Engineer: This site on Stage V sporulation protein S, from the Terrabacteria group, mixes small, nonpolar helical residues with charged and polar ones. How can an antibody Fv cover the former while giving the latter suitable partners?

The target sequence is: METLRVSGKSRPNAVAGAIAALIRTEGQLEVQAIGPAAVNQAVKALAIARSYLEGDHLDLTAQPAFVKLDLESEERTALKFVVLAHTPVR

The starting antibody is: VH: EVQLVESGAEVKKPGSSVKVSCKASGGTFSTIIMSWVRQAPGQGLEWMGRITPIVGLARYAQKFQGRVTITADESTSTAYMELSSLRSEDTAVYYCARVFRYGGLISLDYWGQGTTVTVSS VL: QSALTQPASVSGSLGQSVTISCTGTSSLVGKNLKVSWYQQHPGKAPNLMIYDTNRYSGVSNRFSGSKSGNTASLTISGLQAEDEADYYCSSLLRGKLLVFGGGTKLTVL

Here is the predicted structure of the unmutated complex.
């Protein structure tokens, strides 16, 4: 599963482009965000990606979960979003 | 409207490598997902792999795993396919084509003109 | 062998209809096989004609796609001389990898 890490400085439109591309080709990805600013950008990017996918007859779902990351001898709690492609019925 | 222009024909010896380019125009390259497809003389279409340039992710058909490398250069809006350890069976026309996704299906809607690669001793 | 099976050739007379089949293995099929159809004239790149059961932009309504179970079909009505070409179906293997059928040569009599 491909992983995208989002920061508080990430541009939601750019992250959304990457999310949409991976959904179009892989059908799934994981998005990771550490801290409230990064989580905000990740959720915005997920919402924008749904707009990008509309013309493809494609949508997505995202499951949030806590994850612990080992960063330079420091364990940090982050959020991950497991993102799956959803094909509309009609 | 996207247009795909491939590099010129190549004649190669067995054991060498070839690198074919595919320049995209008329669209936003960072959003283009590019596949490579080959066709040997008198034979069918064979998918080789694709590149997702915005994230730098390449995927390959199992038959070509280990011999093919697909890359992209966003600054020149160009995708590349490199096939190594060439054999006479690699003589074919090599196409780049844009991925078009619709629901649970991937199609190829814009195609390059094809690059003929001839492998002979 | 290819995960998508097509007849090697089909033929039809001018003005008539012809149907080209594309049969997938169970590993490709959910409820119904979804394929794209391409037309290729000699010396030219393929053209996308049908994706699933939809015509691609600019494709004549003489071309239609249908599906049932593990078989998809391309039907060409009102056959014209320029319809003489090779036709390929394609689909996704394991949701990620594109595969093509072996191709079908259409001869217009």
């Amino acid at each position: 599963m491909e992983t995208l890490r989002v920061s508080g400085k990430s541009r939601p439109n750019a992250v959304a482009g990457a999310i949409a591309a991976l959904i179009r080709t892989e059908g799934q990805l994981e998005v990771q965000a550490i801290g409230p600013a990064a989580v905000n950008q990740a959720v915005k990017a997920l919402a924008i990606a749904r707009s990008y996918l509309e013309g493809d007859h494609l949508d997505l779902t995202a499951q949030p979960a806590f994850v612990k990351l080992d960063l330079e001898s420091e364990e940090r709690t982050a959020l991950k979003f497991v993102v799956l492609a959803h094909t509309p019925v009609r | 409207e996207v247009q795909l222009v491939e590099s010129g024909a190549e004649v190669k010896k067995p054991g060498s490598s070839v690198k074919v380019s595919c320049k995209a125009s008329g669209g936003t390259f960072s959003t283009i997902i590019m596949s490579w497809v080959r066709q040997a003389p008198g034979q069918g279409l064979e998918w080789m792999g694709r590149i997702t340039p915005i994230v730098g992710l390449a995927r390959y058909a199992q038959k070509f795993q280990g011999r093919v490398t697909i890359t992209a250069d966003e600054s020149t809006s160009t995708a590349y396919m490199e096939l190594s350890s060439l054999r006479s069976e690699d003589t074919a026309v090599y196409y780049c084509a844009r991925v078009f996704r619709y629901g649970g299906l991937i199609s190829l809607d814009y195609w390059g003109q094809g690059t003929t690669v001839t492998v002979s001793s | 062998q290819s995960a998508l099976t097509q007849p090697a050739s089909v033929s039809g007379s001018l003005g008539q209809s012809v149907t080209i089949s594309c049969t997938g293995t169970s590993s490709l099929v959910g409820k119904n096989l979804k394929v794209s159809w391409y037309q290729q004239h000699p010396g030219k790149a393929p053209n996308l004609m049908i994706y699933d059961t939809n015509r691609y932009s600019g494709v004549s309504n003489r071309f239609s796609g249908s599906k049932s179970g593990n078989t998809a079909s391309l039907t060409i009505s009102g056959l014209q001389a320029e319809d003489e070409a090779d036709y390929y179906c394609s689909s996704l293997l394991r949701g990620k990898l594109l595969v093509f059928g072996g191709g079908t040569k259409l001869t217009v009599l």

Analyst: The structures and binding effects discussed here are all predictions, not measurements. Numbering is sequential along each chain, and each round is compared with the parent sequence, the best design so far.

Engineer: Evaluate heavy-chain Arg59Asn/light-chain Lys96Asn: better binder, worse binder, or equivalent?

Analyst: Arg59 forms salt bridges with target Glu2 and Glu26, while Lys96 grazes target Thr25 and Glu26. The prediction is a far worse binder, with no reliable pose. Removing positive charge beside those glutamates is a plausible cause, though neither substitution can be singled out.

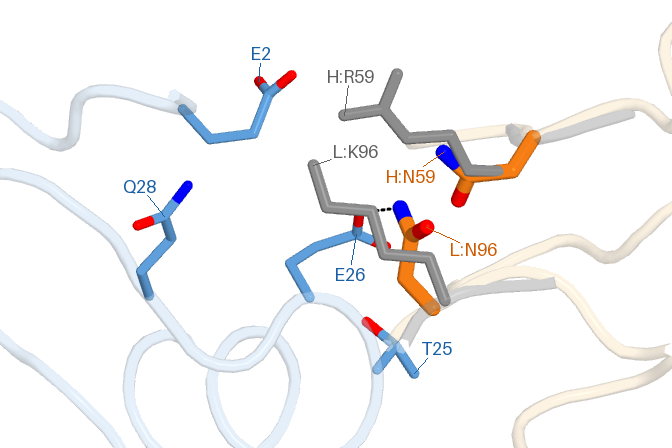
Heavy-chain Arg59Asn/light-chain Lys96Asn, with old side chains in gray, new ones in orange, and target Glu2, Thr25 and Glu26 in blue. Here and below, any dashes link polar atoms that lie close in one sampled model; the description keeps to bonds found in a majority of the models.

Engineer: What does heavy-chain Gly103Thr do to binding?

Analyst: Gly103, in CDR-H3, hydrogen-bonds backbone to backbone with target Asp56 and His57. Threonine greatly weakens predicted binding, and the complex cannot be placed with confidence. Its side chain branches close to the backbone, which may disfavor the loop shape those bonds need.

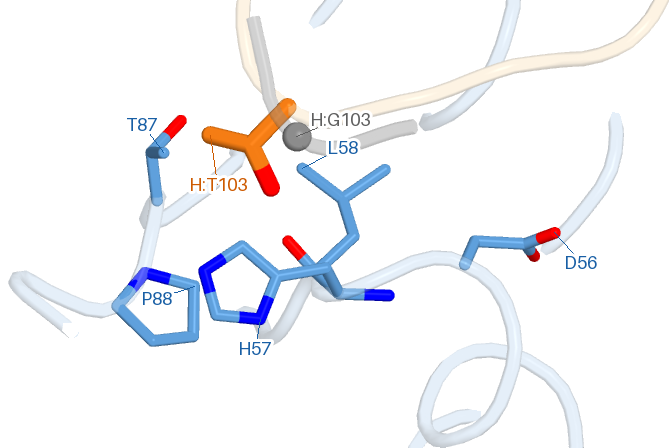
Heavy-chain Gly103Thr, overlaid on the parent pose near target Asp56, His57 and Leu58.

Engineer: Does heavy-chain Gly104Asp confer improved recognition of the target?

Analyst: Gly104 only brushes target Thr87. No; predicted recognition is essentially unaffected. The aspartate finds no lasting partner on the target, and the parent sequence stays.

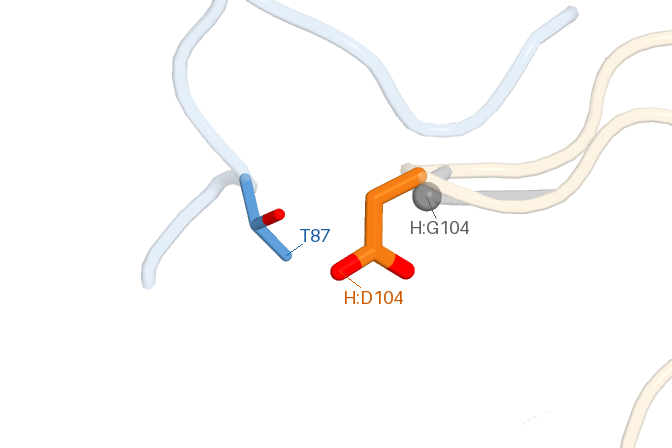
Heavy-chain Gly104Asp beside target Thr87.

Engineer: Is the interaction likely to be reinforced by heavy-chain Phe100Leu/Arg101Tyr?

Analyst: Phe100 has no consistent target contact, while Arg101 lies against target Arg24 and Leu58 and hydrogen-bonds to the Arg24 backbone. No, the modelled interaction is likely left as is, so the pair is not kept. Leu100 also stays unengaged, Tyr101 meets target Arg24, Thr25 and Asp56, and light-chain Lys96 settles against Thr25. Gains and losses may cancel.

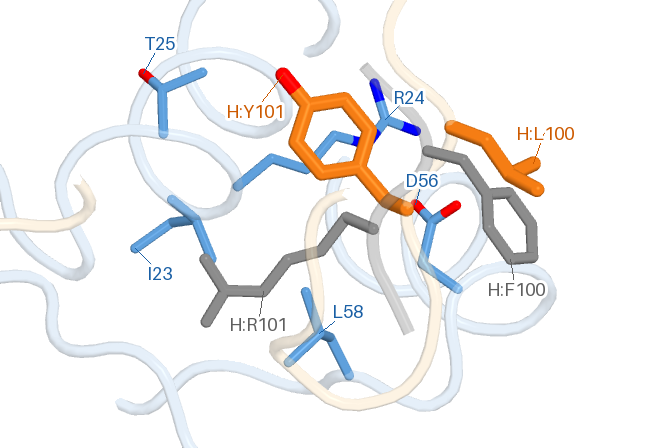
Heavy-chain Phe100Leu/Arg101Tyr with target Arg24, Thr25, Asp56 and Leu58.

Engineer: Evaluate heavy-chain Ile33Ser: better, worse, or equivalent?

Analyst: Ile33, in CDR-H1, rests on target Arg24 and Thr25. The variant is predicted to be equivalent and is set aside. Serine only skims target Ala21 and Thr25. Heavy-chain Thr52 gains a hydrogen bond to target Thr25, and heavy-chain Arg101 to the target backbone at Ile23 and Thr25. However, heavy-chain Tyr102 and Gly103 lose their contacts with target His57 and Asp56, respectively, which suggests an even trade.

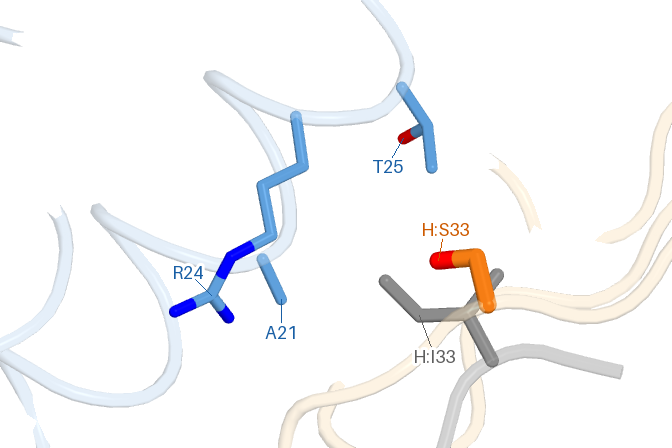
Heavy-chain Ile33Ser with target Ala21, Arg24 and Thr25.

Engineer: What does heavy-chain Arg101Tyr do on its own?

Analyst: It replaces the arginine that contacts target Arg24 and Leu58. It strengthens predicted binding and enters the parent sequence. Tyr101 lies against target Arg24 and Asp56, and light-chain Lys96 gains contact with target Thr25. An aromatic ring probably suits Arg24 better than a neighboring positive charge does. The comparison also suggests that Phe100Leu cancels this benefit in the earlier pair.

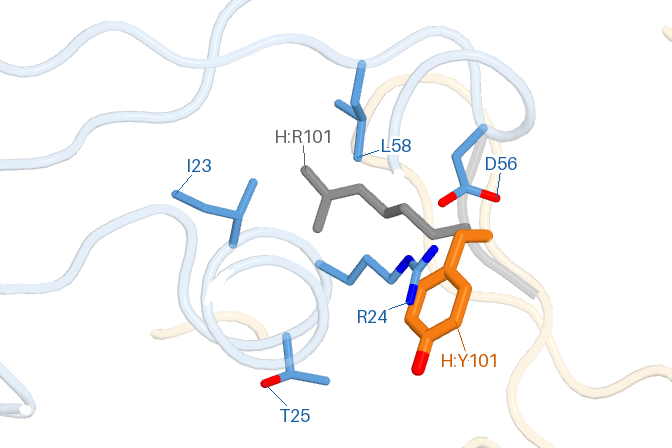
Heavy-chain Arg101Tyr with target Arg24, Asp56 and Leu58.

Engineer: Does heavy-chain Ile33Arg/Tyr102Trp improve recognition?

Analyst: Ile33 now touches target Thr25, and Tyr102 leans on target His57. No, predicted recognition worsens sharply, and no dependable pose emerges. Both replacements are bulkier, and Arg33 would put a positive charge near target Arg24, so either could be responsible.

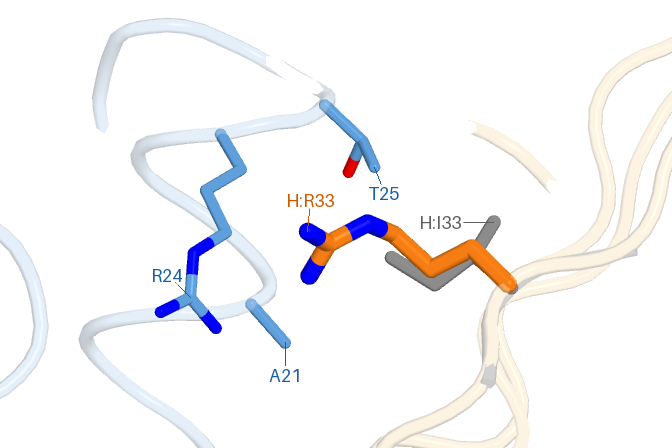
Heavy-chain Ile33Arg, overlaid on the parent pose near target Ala21, Arg24 and Thr25.

Engineer: With Tyr101 in place, is heavy-chain Gly104Asp likely to reinforce the interaction?

Analyst: Here Gly104 grazes target Leu58. Yes, the modelled interaction is likely reinforced, and Asp104 is carried forward. It too only grazes Leu58, but light-chain Lys96 gains a hydrogen bond to the backbone of target Arg24. The benefit seems indirect, perhaps through loop shape, and it depends on context, since the same substitution is neutral alongside heavy-chain Arg101.

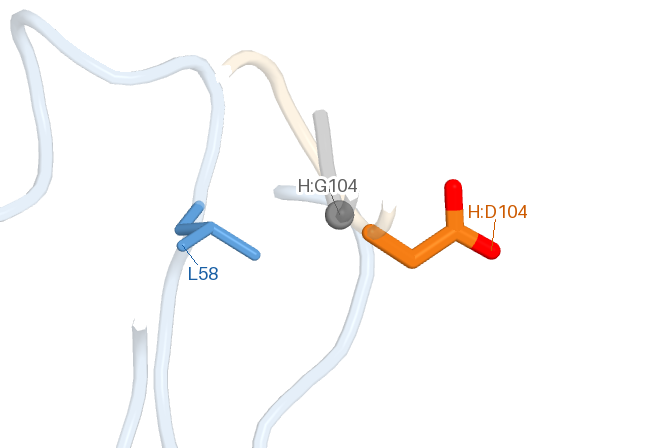
Heavy-chain Gly104Asp beside target Leu58.

Engineer: Evaluate light-chain Lys96Arg: better, worse, or equivalent?

Analyst: This CDR-L3 lysine bonds to the backbone of target Arg24 and lies against target Thr25 and Glu26. The computed result is equivalent, so lysine stays. Arginine keeps those contacts and adds a hydrogen bond to the Thr25 backbone. Either long, positive side chain apparently serves.

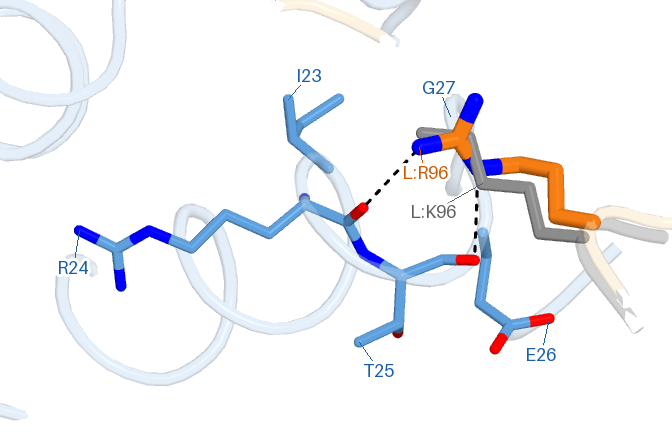
Light-chain Lys96Arg with target Arg24, Thr25 and Glu26.

Engineer: What does heavy-chain Gly103Tyr do to binding?

Analyst: Gly103 shares a backbone hydrogen bond with target Asp56. Tyrosine weakens predicted binding and is dropped. The bond survives, and the ring reaches target His57, Thr87 and Arg90, so the contacts do not explain the loss. Accommodating a rigid ring may strain the loop.

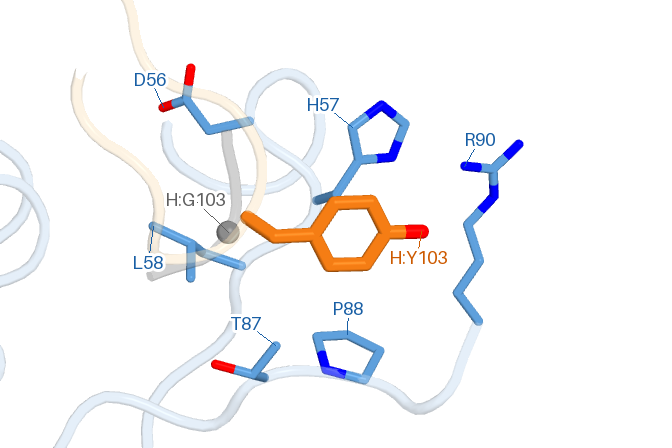
Heavy-chain Gly103Tyr with target Asp56, His57, Thr87 and Arg90.

Engineer: Does heavy-chain Ile33Ala/Gly103Gln confer improved recognition?

Analyst: Ile33 rests on target Thr25, and Gly103 has its backbone bond to target Asp56. Yes, predicted recognition improves, and both substitutions join the parent sequence. Gln103 keeps that bond and adds contact with target His57 and Thr87. Ala33 has no persistent target contact, but heavy-chain Arg50 and Thr52 gain hydrogen bonds to target Thr25. Heavy-chain Ile54 loses its packing against target Ala18, as does light-chain Lys96 against Thr25. Alanine may make room around Thr25 while flexible glutamine fits beside His57, but their contributions cannot be separated.

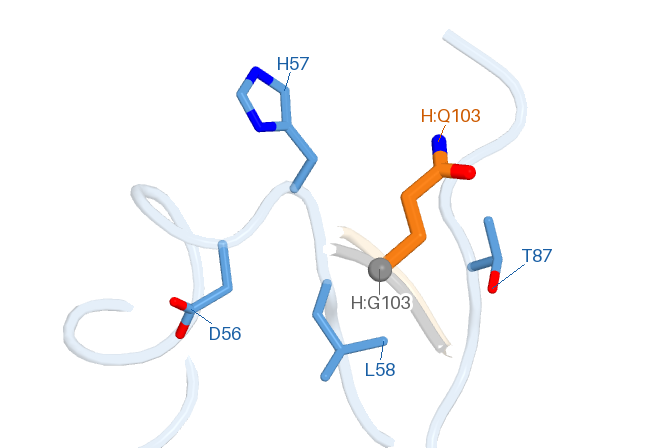
Heavy-chain Gly103Gln with target Asp56, His57 and Thr87.

Engineer: Is the interaction likely to be reinforced by heavy-chain Asp104Gly/light-chain Lys96Arg?

Analyst: Asp104 skims target Leu58 and Thr87, while Lys96 bonds to the target Arg24 backbone and touches target Glu26. No, the modelled interaction is likely undermined, and severely. Gly104 brushes Leu58, and Arg96 adds packing and a backbone bond at target Thr25. However, heavy-chain Arg50 and Thr52 lose their newly gained hydrogen bonds to Thr25, which may contribute to the decline.

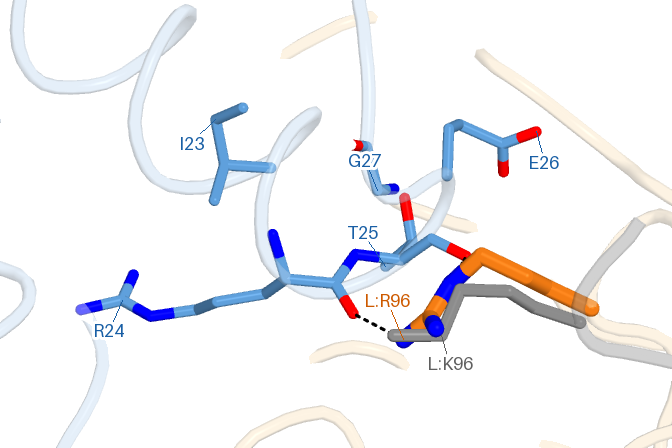
Light-chain Lys96Arg near target Arg24, Thr25 and Glu26.

Engineer: Evaluate light-chain Lys96Arg alone on this parent sequence: better, worse, or equivalent?

Analyst: The lysine again contacts target Arg24 and Glu26. The prediction is equivalent, and the parent sequence stands. Arginine retains both contacts and also bonds to the target Thr25 backbone, without evident benefit. That points to Asp104Gly as the liability in the previous round.

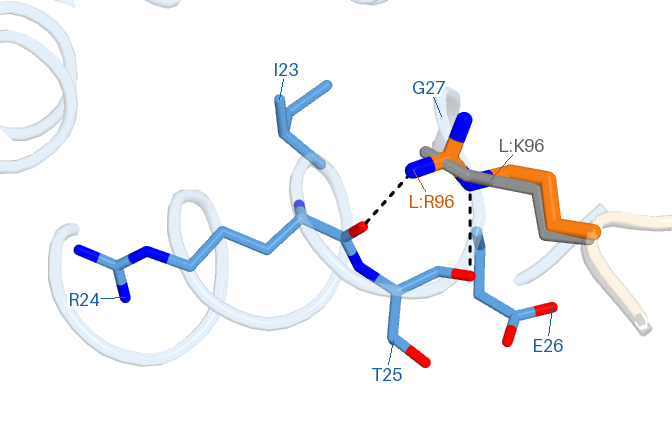
Light-chain Lys96Arg beside target Ile23 through Gly27.

Engineer: What does heavy-chain Asp104Gly do by itself?

Analyst: Asp104 has only glancing contact with target Leu58 and Thr87. Replacing it greatly weakens predicted binding and leaves no trustworthy pose. Such slight contacts cannot account for that. Aspartate may help organize this version of CDR-H3, where glycine would allow too much freedom.

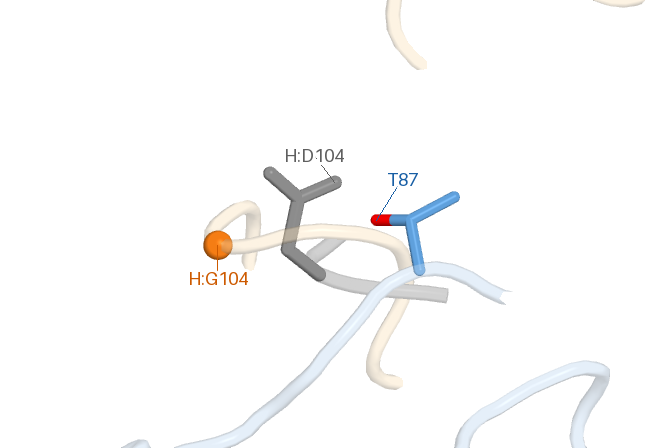
Heavy-chain Asp104Gly beside target Thr87.

Engineer: Does heavy-chain Val99Glu/light-chain Lys96Arg improve recognition?

Analyst: Val99 has no stable target contact, and Lys96 engages target Arg24 and Glu26. Yes, predicted recognition improves greatly, and both are kept. Glu99 just reaches target Thr25, while Arg96 lies along target Thr25, Glu26 and Gly27. Heavy-chain Thr31 now touches target Gly17 and bonds through its own backbone to target Arg24. Heavy-chain Arg50 packs against Thr25, giving up its hydrogen bonds there and its salt bridge to Glu26. Since Lys96Arg alone is neutral, Glu99 seems decisive, by itself or together with Arg96. Its charge may rearrange nearby antibody side chains.

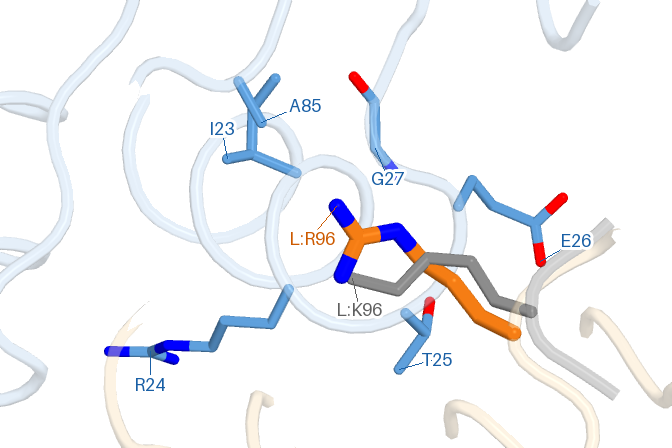
Light-chain Lys96Arg with target Thr25, Glu26, Gly27 and Ala85.

Engineer: Is heavy-chain Ile54Val/light-chain Arg96Glu likely to reinforce the interaction?

Analyst: Ile54, in CDR-H2, covers target Gly17 and Ala18, and Arg96 spans target Thr25 to Gly27. No, the interaction is predicted to be badly undermined, with no convincing pose. Glutamate could repel target Glu26, and valine may cover the helix less well, but this round cannot distinguish the two effects.

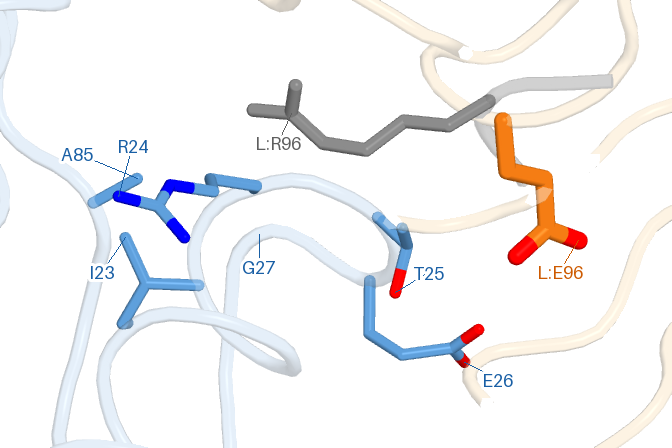
Light-chain Arg96Glu, overlaid on the parent pose near target Thr25, Glu26 and Gly27.

Engineer: Evaluate light-chain Arg96Tyr: better, worse, or equivalent?

Analyst: Arg96 runs along target Thr25, Glu26 and Gly27. The prediction is a far worse binder, whose placement is uncertain. A neutral ring probably cannot replace a flexible, positive side chain beside Glu26.

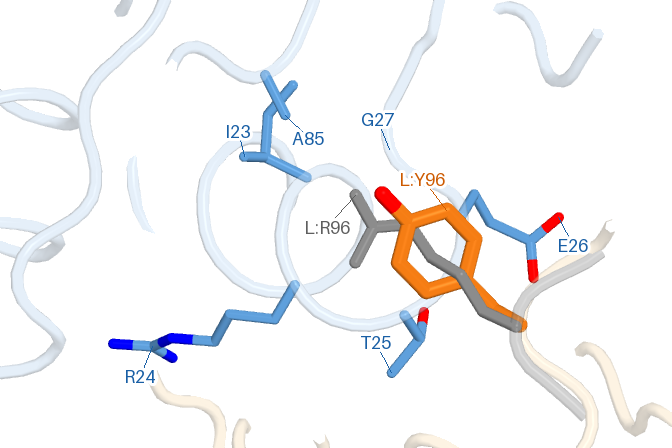
Light-chain Arg96Tyr, overlaid on the parent pose near target Thr25, Glu26 and Gly27.

Engineer: Which design ranks highest overall?

Analyst: The one carrying heavy-chain Ile33Ala/Val99Glu/Arg101Tyr/Gly103Gln/Gly104Asp and light-chain Lys96Arg, which is predicted to bind far better than the start.

Its sequence is: VH: EVQLVESGAEVKKPGSSVKVSCKASGGTFSTIAMSWVRQAPGQGLEWMGRITPIVGLARYAQKFQGRVTITADESTSTAYMELSSLRSEDTAVYYCAREFYYQDLISLDYWGQGTTVTVSS VL: QSALTQPASVSGSLGQSVTISCTGTSSLVGKNLKVSWYQQHPGKAPNLMIYDTNRYSGVSNRFSGSKSGNTASLTISGLQAEDEADYYCSSLLRGRLLVFGGGTKLTVL

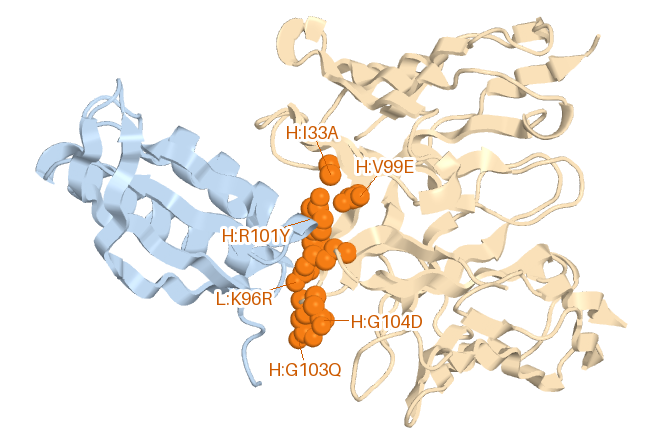
The whole final complex, with the target in pale blue, the antibody in pale orange, and side chains that differ from the start as orange spheres.

Engineer: So what does this target want from a binder?

Analyst: The predictions favor nonpolar cover for the helix, with heavy-chain Ile54 and Val55 over target Gly17, Ala18 and Leu22. They also favor positive charge near the glutamates: heavy-chain Arg59 pairs with target Glu2 and Glu26, and lysine or arginine at light-chain 96 lies beside Glu26.

In the heavy-chain CDR-H3, they favor aromatic Tyr101 against target Arg24, Tyr102 against target His57, and a backbone at 103 that can bond to target Asp56. Glutamine suits 103 when paired with alanine at heavy-chain 33. Acidic residues at heavy-chain 99 and 104 help in this context despite scant target contact.

They disfavor threonine or tyrosine at heavy-chain 103, a return to glycine at heavy-chain 104, and tyrosine at light-chain 96. They also weigh against removing or reversing the positive charges facing target Glu26, and against added bulk at heavy-chain 33 and 102, though most of that evidence comes from paired substitutions.